# A nanobody against a CBS domain-containing protein

Our target is a CBS domain-containing protein from Sphingomonadaceae.

Target sequence: MKASDIMTLGAATTTATTSLAAAIKCMSDHRISALPVLDEEGHLQGIVTEGDFFRQDLGPFRLDALVGIGAEERERSLASMTVAEIMSRQPITVDGGESLQEAIAIMEGRRVKRLPVTSDGKLVGLLSRADILRALIAD

Starting nanobody, numbered sequentially along the chain: QLQLVESGGGLVQAGGSMRLSCAASGFIGDAPAGWHRQAPGKQRELVAKIFLDLLIYDDSVKGRFTISRDNTKNTVYLQMNSLKVEDTAVYYCAAVGPEDGRSRWYWGQGTQVTVSS

Folding the sequences together gives this model.
Amino acid sequence: MKASDIMTLGAATTTATTSLAAAIKCMSDHRISALPVLDEEGHLQGIVTEGDFFRQDLGPFRLDALVGIGAEERERSLASMTVAEIMSRQPITVDGGESLQEAIAIMEGRRVKRLPVTSDGKLVGLLSRADILRALIAD
Amino acid sequence: QLQLVESGGGLVQAGGSMRLSCAASGFIGDAPAGWHRQAPGKQRELVAKIFLDLLIYDDSVKGRFTISRDNTKNTVYLQMNSLKVEDTAVYYCAAVGPEDGRSRWYWGQGTQVTVSS
């Protein structure tokens, strides 16, 4: 059983040049906490998560400063910032041909809840803990 | 660890020009980078940032300052023209660099720019 056999298809994604305002809206509208970041050809460039907004070592991005200003100024600030400024580069991934046992080992060893699934560097799906558990009872 | 070293600062008369350089100790490629400044008694503020072909400038410097990069030299530049006394500040370079599976921002130590009237 391979990662590509059980992964979720059609996950919401974003781009490195997408504004932080648009990325937050995308996560809110889809009720998701992570967006794979793709280039124009579908290659995985990174991942942005809700947790990335809370990392205090992000230099110019200051979540606490944004909360303390007016709503219009906050919207303008978020619109002028890009996903590339806070995303994780070189995200932990799994190749679609990898065994499920290898995918589980990666998730446990690297302490990640989900893995972007790639083929030749392009995103082909997203493998979550829920996908793995569902596969245990499916046959 | 990525290190950023600013150079090119100094004393200049109002109306003059100056070019700042920010040399990175490792490859930063097309990753986000920028210049910030801090005047005495003020908070650090954005001056300019660059990501791919996206260039963003603070309104106070538009038309006078130009940010650019040379990836073959791992260097980000700030060309400052028509300098004003209010441009006096310590200028800091910032860039995203590599780390173990995540991006991280790095800052230089700063270079002083003093504009005399």
């Amino acid at each position: 059983m391979k990662a590509s056999d059980i992964m979720t298809l059609g996950a919401a994604t974003t781009t490195a040049t997408t504004s932080l305002a648009a990325a937050i809206k995308c996560m809110s509208d889809h009720r998701i906490s992570a967006l794979p970041v793709l280039d124009e050809e579908g290659h995985l460039q990174g991942i942005v998560t809700e947790g990335d907004f809370f990392r205090q070592d992000l230099g110019p991005f200051r979540l606490d400063a944004l909360v303390g200003i007016g709503a219009e100024e906050r919207e303008r600030s978020l619109a002028s910032m890009t996903v590339a400024e806070i995303m994780s580069r070189q995200p932990i991934t799994v190749d679609g041909g990898e065994s499920l046992q290898e995918a589980i080992a990666i998730m446990e060893g690297r302490r990640v809840k989900r893995l972007p699934v790639t083929s030749d560097g392009k995103l082909v799906g997203l493998l979550s803990r829920a996908d793995i558990l569902r596969a245990l009872i499916a046959d | 660890q990525l290190q950023l070293v600013e150079s090119g600062g100094g004393l200049v008369q109002a109306g003059g020009s100056m070019r700042l350089s920010c040399a990175a100790s490792g490859f930063i490629g097309d990753a986000p980078a920028g210049w910030h400044r801090q005047a005495p008694g003020k908070q650090r503020e954005l001056v300019a940032k660059i990501f791919l072909d996206l260039l963003i400038y603070d309104d106070s410097v538009k038309g006078r300052f130009t940010i650019s990069r040379d990836n073959t030299k791992n260097t980000v530049y700030l060309q400052m023209n028509s300098l004003k006394v209010e441009d006096t500040a310590v200028y800091y370079c910032a860039a995203v660099g590599p780390e173990d599976g995540r991006s991280r921002w790095y800052w230089g130590q700063g270079t002083q720019v003093t504009v005399s009237s």

Every structure here is a computed model, and every binding outcome is a prediction rather than a measurement.

## CDR2 and the backbone of CDR3

We begin with F51->V in the binder's CDR2, which is predicted to bind more tightly than the starting design. The phenylalanine lies against target residues A16, T17 and A84, whereas valine only grazes that patch. Elsewhere, binder L52 now meets target T17, and binder G101 makes backbone hydrogen bonds with target R89 and Q90. Perhaps the smaller side chain lets the loops settle closer. We keep valine, and this design becomes our baseline.

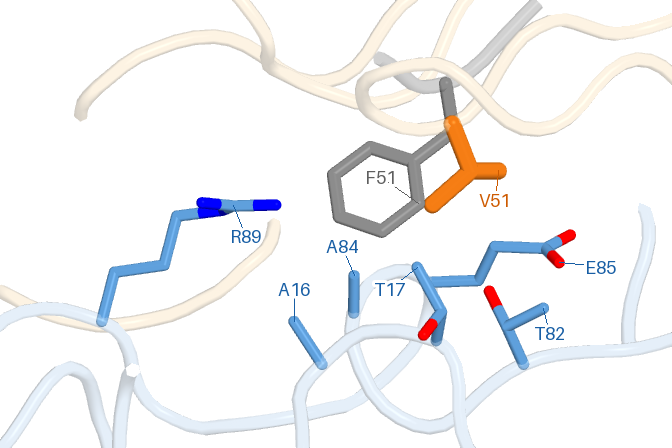
F51->V, with the old side chain in gray, the new one in orange, and target residues including A16, T17 and A84 in blue. Here and below, any dashes link polar atoms that lie close in one sampled model; the text counts only contacts that most of the models share.

With V51->N, the binder likely ranks far below the baseline. Asparagine trades valine's light touch for hydrogen bonds to target T82 and the backbone of A16. A polar amide must shed water to make such bonds, and they may not repay that cost.

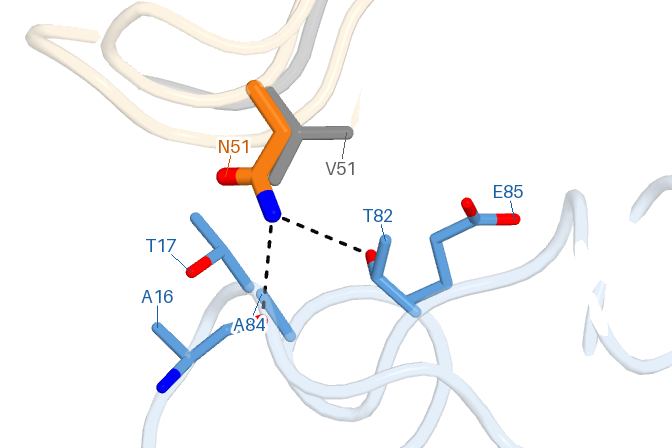
V51->N beside target residues A16, T17 and T82.

Carrying V51->Y, the binder is expected to form a weaker interaction than the baseline. Tyrosine recovers the aromatic contacts with target A16, T17 and A84, and binder L52 loses its contact with T17. That fits the idea that a ring here holds its neighbor away from the surface.

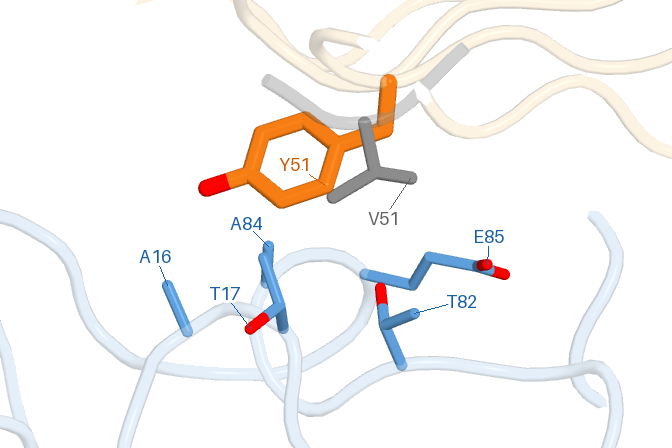
V51->Y beside target residues A16, T17 and A84.

Over in CDR3, predicted binding by the G101->W variant trails the baseline. The backbone hydrogen bonds to target R89 and Q90 survive, and the indole adds contact with Q90, P91 and I92. The contacts don't explain the decline, but they do show that touching more of the target is no guarantee of improvement.

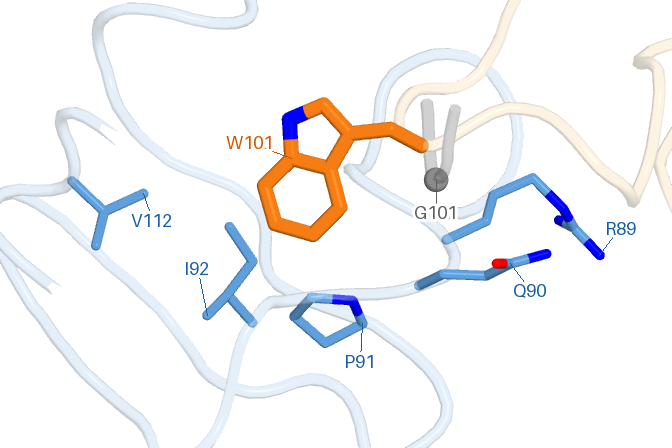
G101->W with target residues R89, Q90, P91 and I92.

As for K49->S, back in CDR2, the prediction is much looser binding. The binder's lysine forms a salt bridge with target E85 and a hydrogen bond to the backbone of S80. With serine, the binder cannot be placed reliably on the target. A short, neutral side chain presumably has neither the reach nor the charge for this job.

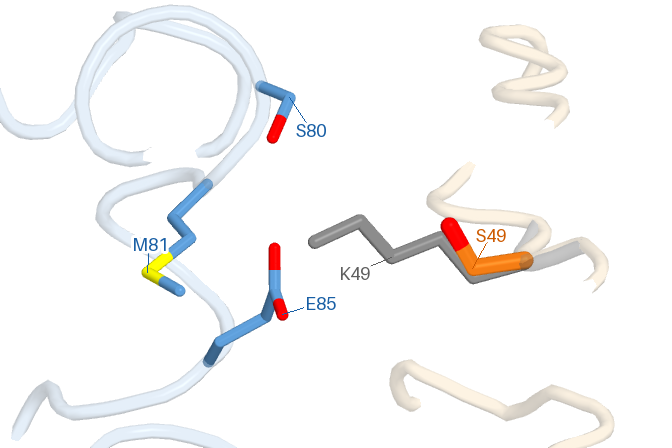
K49->S laid onto the baseline's pose, with target residues S80, M81 and E85.

With V51->S, we can expect the binder to rank far below the baseline. Serine still brushes target T17, T82 and A84, but loses valine's faint contact with A16 and E85. So being small is apparently not enough, and valine's nonpolar character probably matters too.

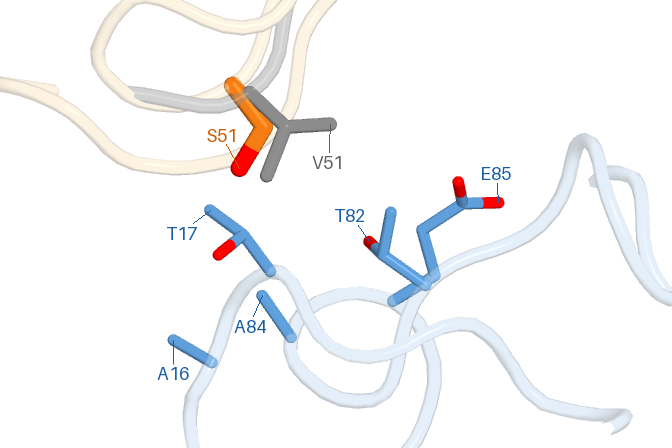
V51->S near target residues T17, T82 and A84.

Carrying K49->L, the binder has a far weaker modelled interaction than the baseline. Leucine offers more hydrocarbon than serine, yet again no dependable arrangement emerges. Both substitutions remove the charged amino group that engages target E85 and S80, which suggests that this group is what the site needs.

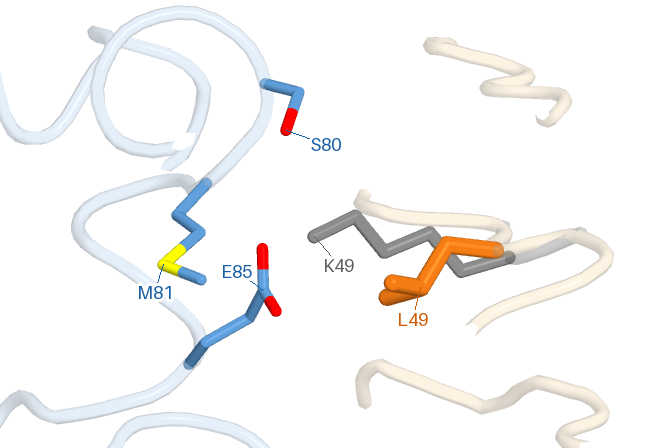
K49->L laid onto the baseline's pose, beside target residues S80, M81 and E85.

## Around target residues R55 and R89

The next step is R104->L in CDR3, and its computed binding resembles the baseline's. Arginine and leucine both just skim target R55 and D57, so this position seems to contribute little. The backbone hydrogen bond between binder G101 and target Q90 disappears at no evident cost. We stay with R104.

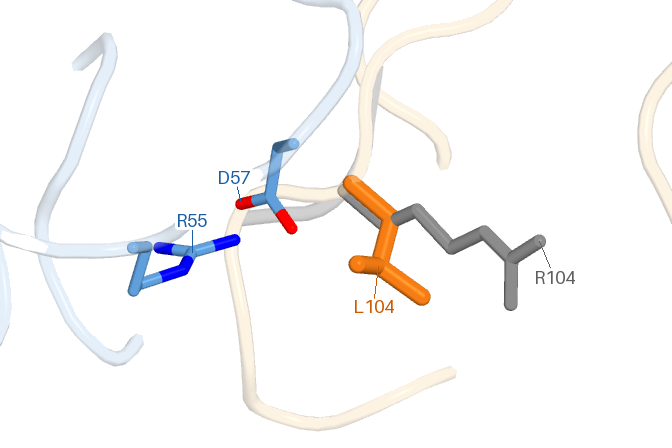
R104->L near target residues R55 and D57.

Turning to A31->G in CDR1, the variant is predicted to bind much like the baseline. Alanine hardly reaches target R89, and the same goes for glycine, so the missing methyl group probably had little to do. The bond from binder G101 to target Q90 again drops out, and the baseline keeps A31.

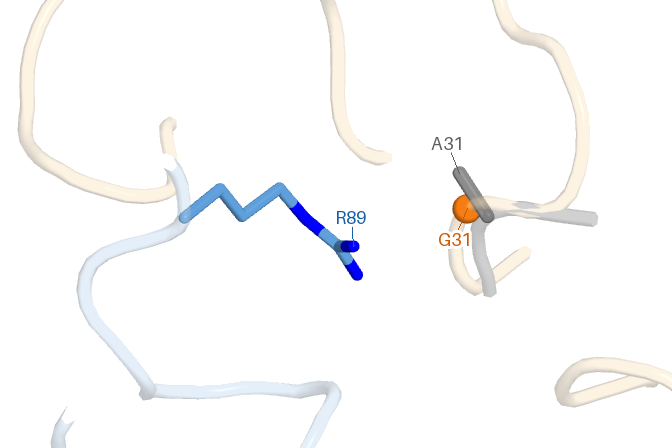
A31->G near target residue R89.

With R102->K in CDR3, the binder likely ranks alongside the baseline. The binder's arginine rests against target R55, putting like charges close together. Lysine stays against R55 and finds a salt bridge with target D52, while binder G101 loses its bond to target Q90. The remaining repulsion may limit what that bridge is worth, and we don't carry lysine forward.

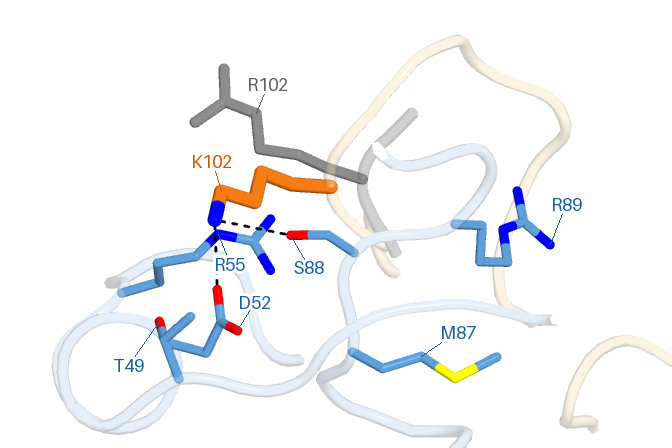
R102->K with target residues D52 and R55.

Carrying R102->Y, the binder is predicted to interact far more weakly than the baseline. Tyrosine removes the positive charge beside target R55, but the model gives no trustworthy placement, so we have no new contacts to read. One possibility is that a broad, rigid ring doesn't fit where the flexible arginine and lysine do.

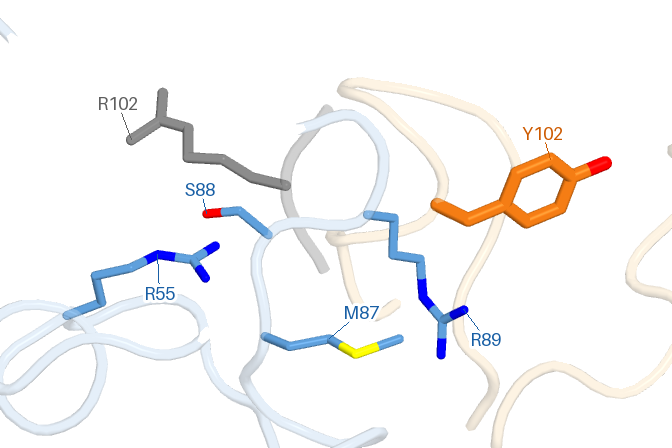
R102->Y laid onto the baseline's pose, with target residues R55, M87, S88 and R89.

## The patch around target T17 and A84

Predicted binding by the V51->L variant falls far behind the baseline. Valine sits lightly among target A16, T17, T82, A84 and E85, and with leucine the docking becomes uncertain. Size alone can't be the reason, since the larger tyrosine loses less. Shape may matter, because valine branches right beside the backbone and leucine carries its fork farther out.

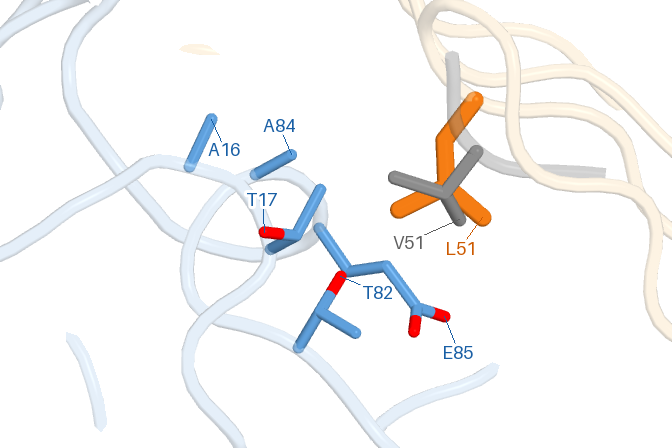
V51->L among target residues A16, T17, T82, A84 and E85.

For L54->N, also in CDR2, the model predicts a much looser hold on the target. The binder's leucine leans on target T17, while the asparagine variant finds no convincing position. These side chains are similar in size, so I would suspect the loss of nonpolar contact with the threonine.

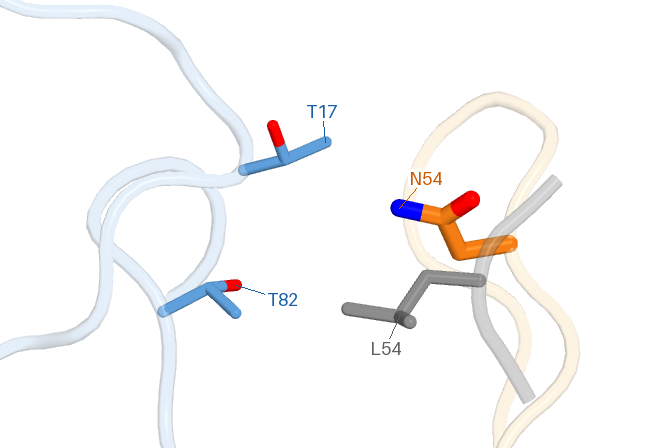
L54->N beside target residues T17 and T82.

With P32->R in CDR1, the binder likely lands far below the baseline. Proline nestles against target A84 and E85. You might expect arginine to pair with that glutamate, but the complex is too uncertain to show any such pairing. A long, flexible side chain may simply be a poor replacement for a compact ring that restrains the backbone.

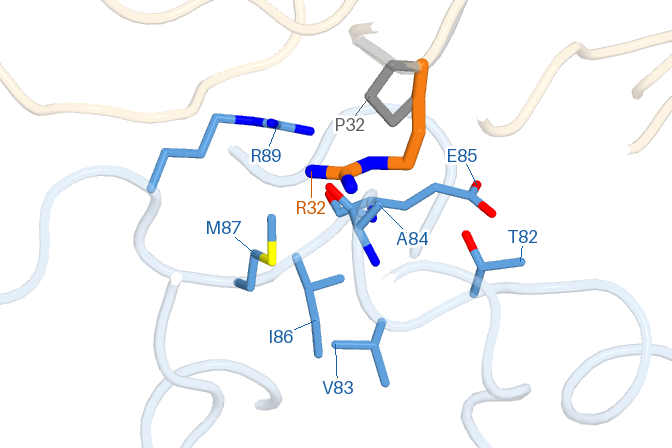
P32->R laid onto the baseline's pose, with target residues including A84, E85 and R89.

## CDR3 and neighboring CDR1

Carrying R102->P, the binder forms a stronger predicted interaction than the baseline. Proline keeps the contact with target R55 without bringing a positive charge to it. Binder D100 now rests against target Q90, while binder G101 gives up its bond to that residue. Tyrosine also removes the charge and fares badly, so proline's compactness or its stiffening of the loop probably matters as well. This design, with V51 and P102, becomes the baseline.

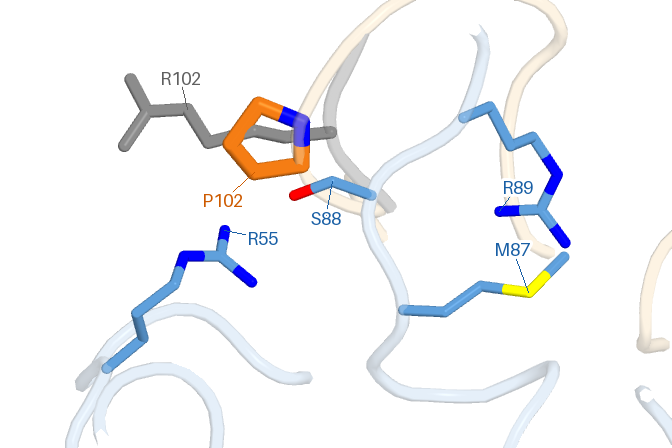
R102->P with target residues R55, M87, S88 and R89.

Modelled binding by the W105->Y variant trails this new baseline. The binder's tryptophan lies across target L58, G59, P60 and E85, with hydrogen bonds to the backbone at L58 and E85. Tyrosine covers the same residues and bonds to E85, but those backbone bonds are gone, and binder W107 loses touch with target P60. The indole seems better shaped for this stretch.

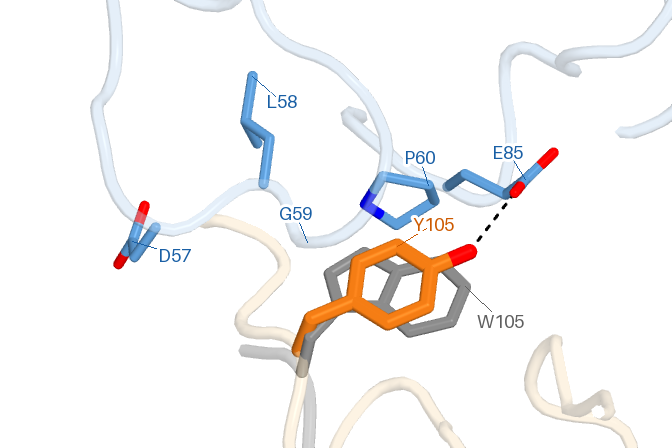
W105->Y against target residues L58, G59, P60 and E85.

In the case of P32->M, binding is predicted to be much looser. Methionine keeps proline's contact with target E85 but loses A84. Since a neutral replacement suffers just as the charged arginine does, the likely requirement is proline's own shape and rigidity.

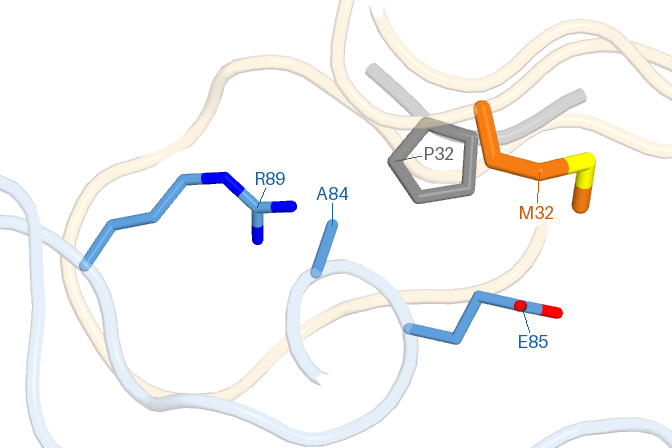
P32->M with target residues A84, E85 and R89.

With G101->T, the binder likely ranks below the baseline. Glycine's backbone hydrogen bond to target R89 gives way to a glancing contact with Q90. Binder D100 also loses its contact with Q90, and binder S103 its hydrogen bond to R89. Tryptophan is unfavorable here too, so the loop may rely on a conformation that glycine adopts most easily.

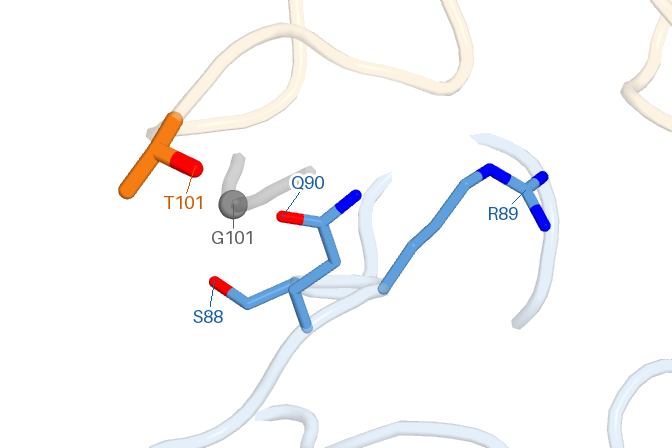
G101->T with target residues S88, R89 and Q90.

## The interface as a whole

The best design carries F51->V and R102->P. It is predicted to bind far better than the starting nanobody, although confidence in its modelled interface is only moderate.

Here is its sequence: QLQLVESGGGLVQAGGSMRLSCAASGFIGDAPAGWHRQAPGKQRELVAKIVLDLLIYDDSVKGRFTISRDNTKNTVYLQMNSLKVEDTAVYYCAAVGPEDGPSRWYWGQGTQVTVSS

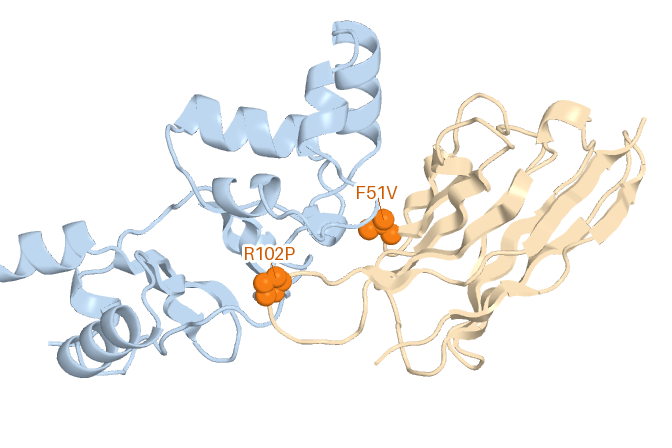
The whole final complex, with the target in pale blue, the binder in pale orange, and the substituted side chains V51 and P102 as orange spheres.

So what does this target want from a binder? In CDR2, the predictions favor lysine at 49, long and positively charged, to reach target E85 and the backbone of S80. At binder position 51 they favor compact, nonpolar valine, which ends up against target T82, with the binder's L52 and L54 meeting T17. In CDR1, they favor proline at 32 against target A84 and E85.

In CDR3, they favor glycine at 101 for its backbone pairing with target R89, neutral proline at 102 beside target R55, and tryptophan at 105 across the target's L58 to P60 loop. Binder S103 adds hydrogen bonds to target R55, M87 and R89, and framework residues H36 and W107 meet target P60, though no step tests those positions directly. Binder positions 31 and 104 sit at the fringe, and each tolerates the one substitution tried.

The predictions argue against polar residues, leucine or aromatic rings at binder position 51, against losing the charge at 49, and against asparagine at 54. They also disfavor long side chains at 32, replacing the glycine at 101, and tyrosine at either 102 or 105. On this surface, a compact residue that lets its neighbors make contact appears to be worth more than a large one that adds contacts of its own.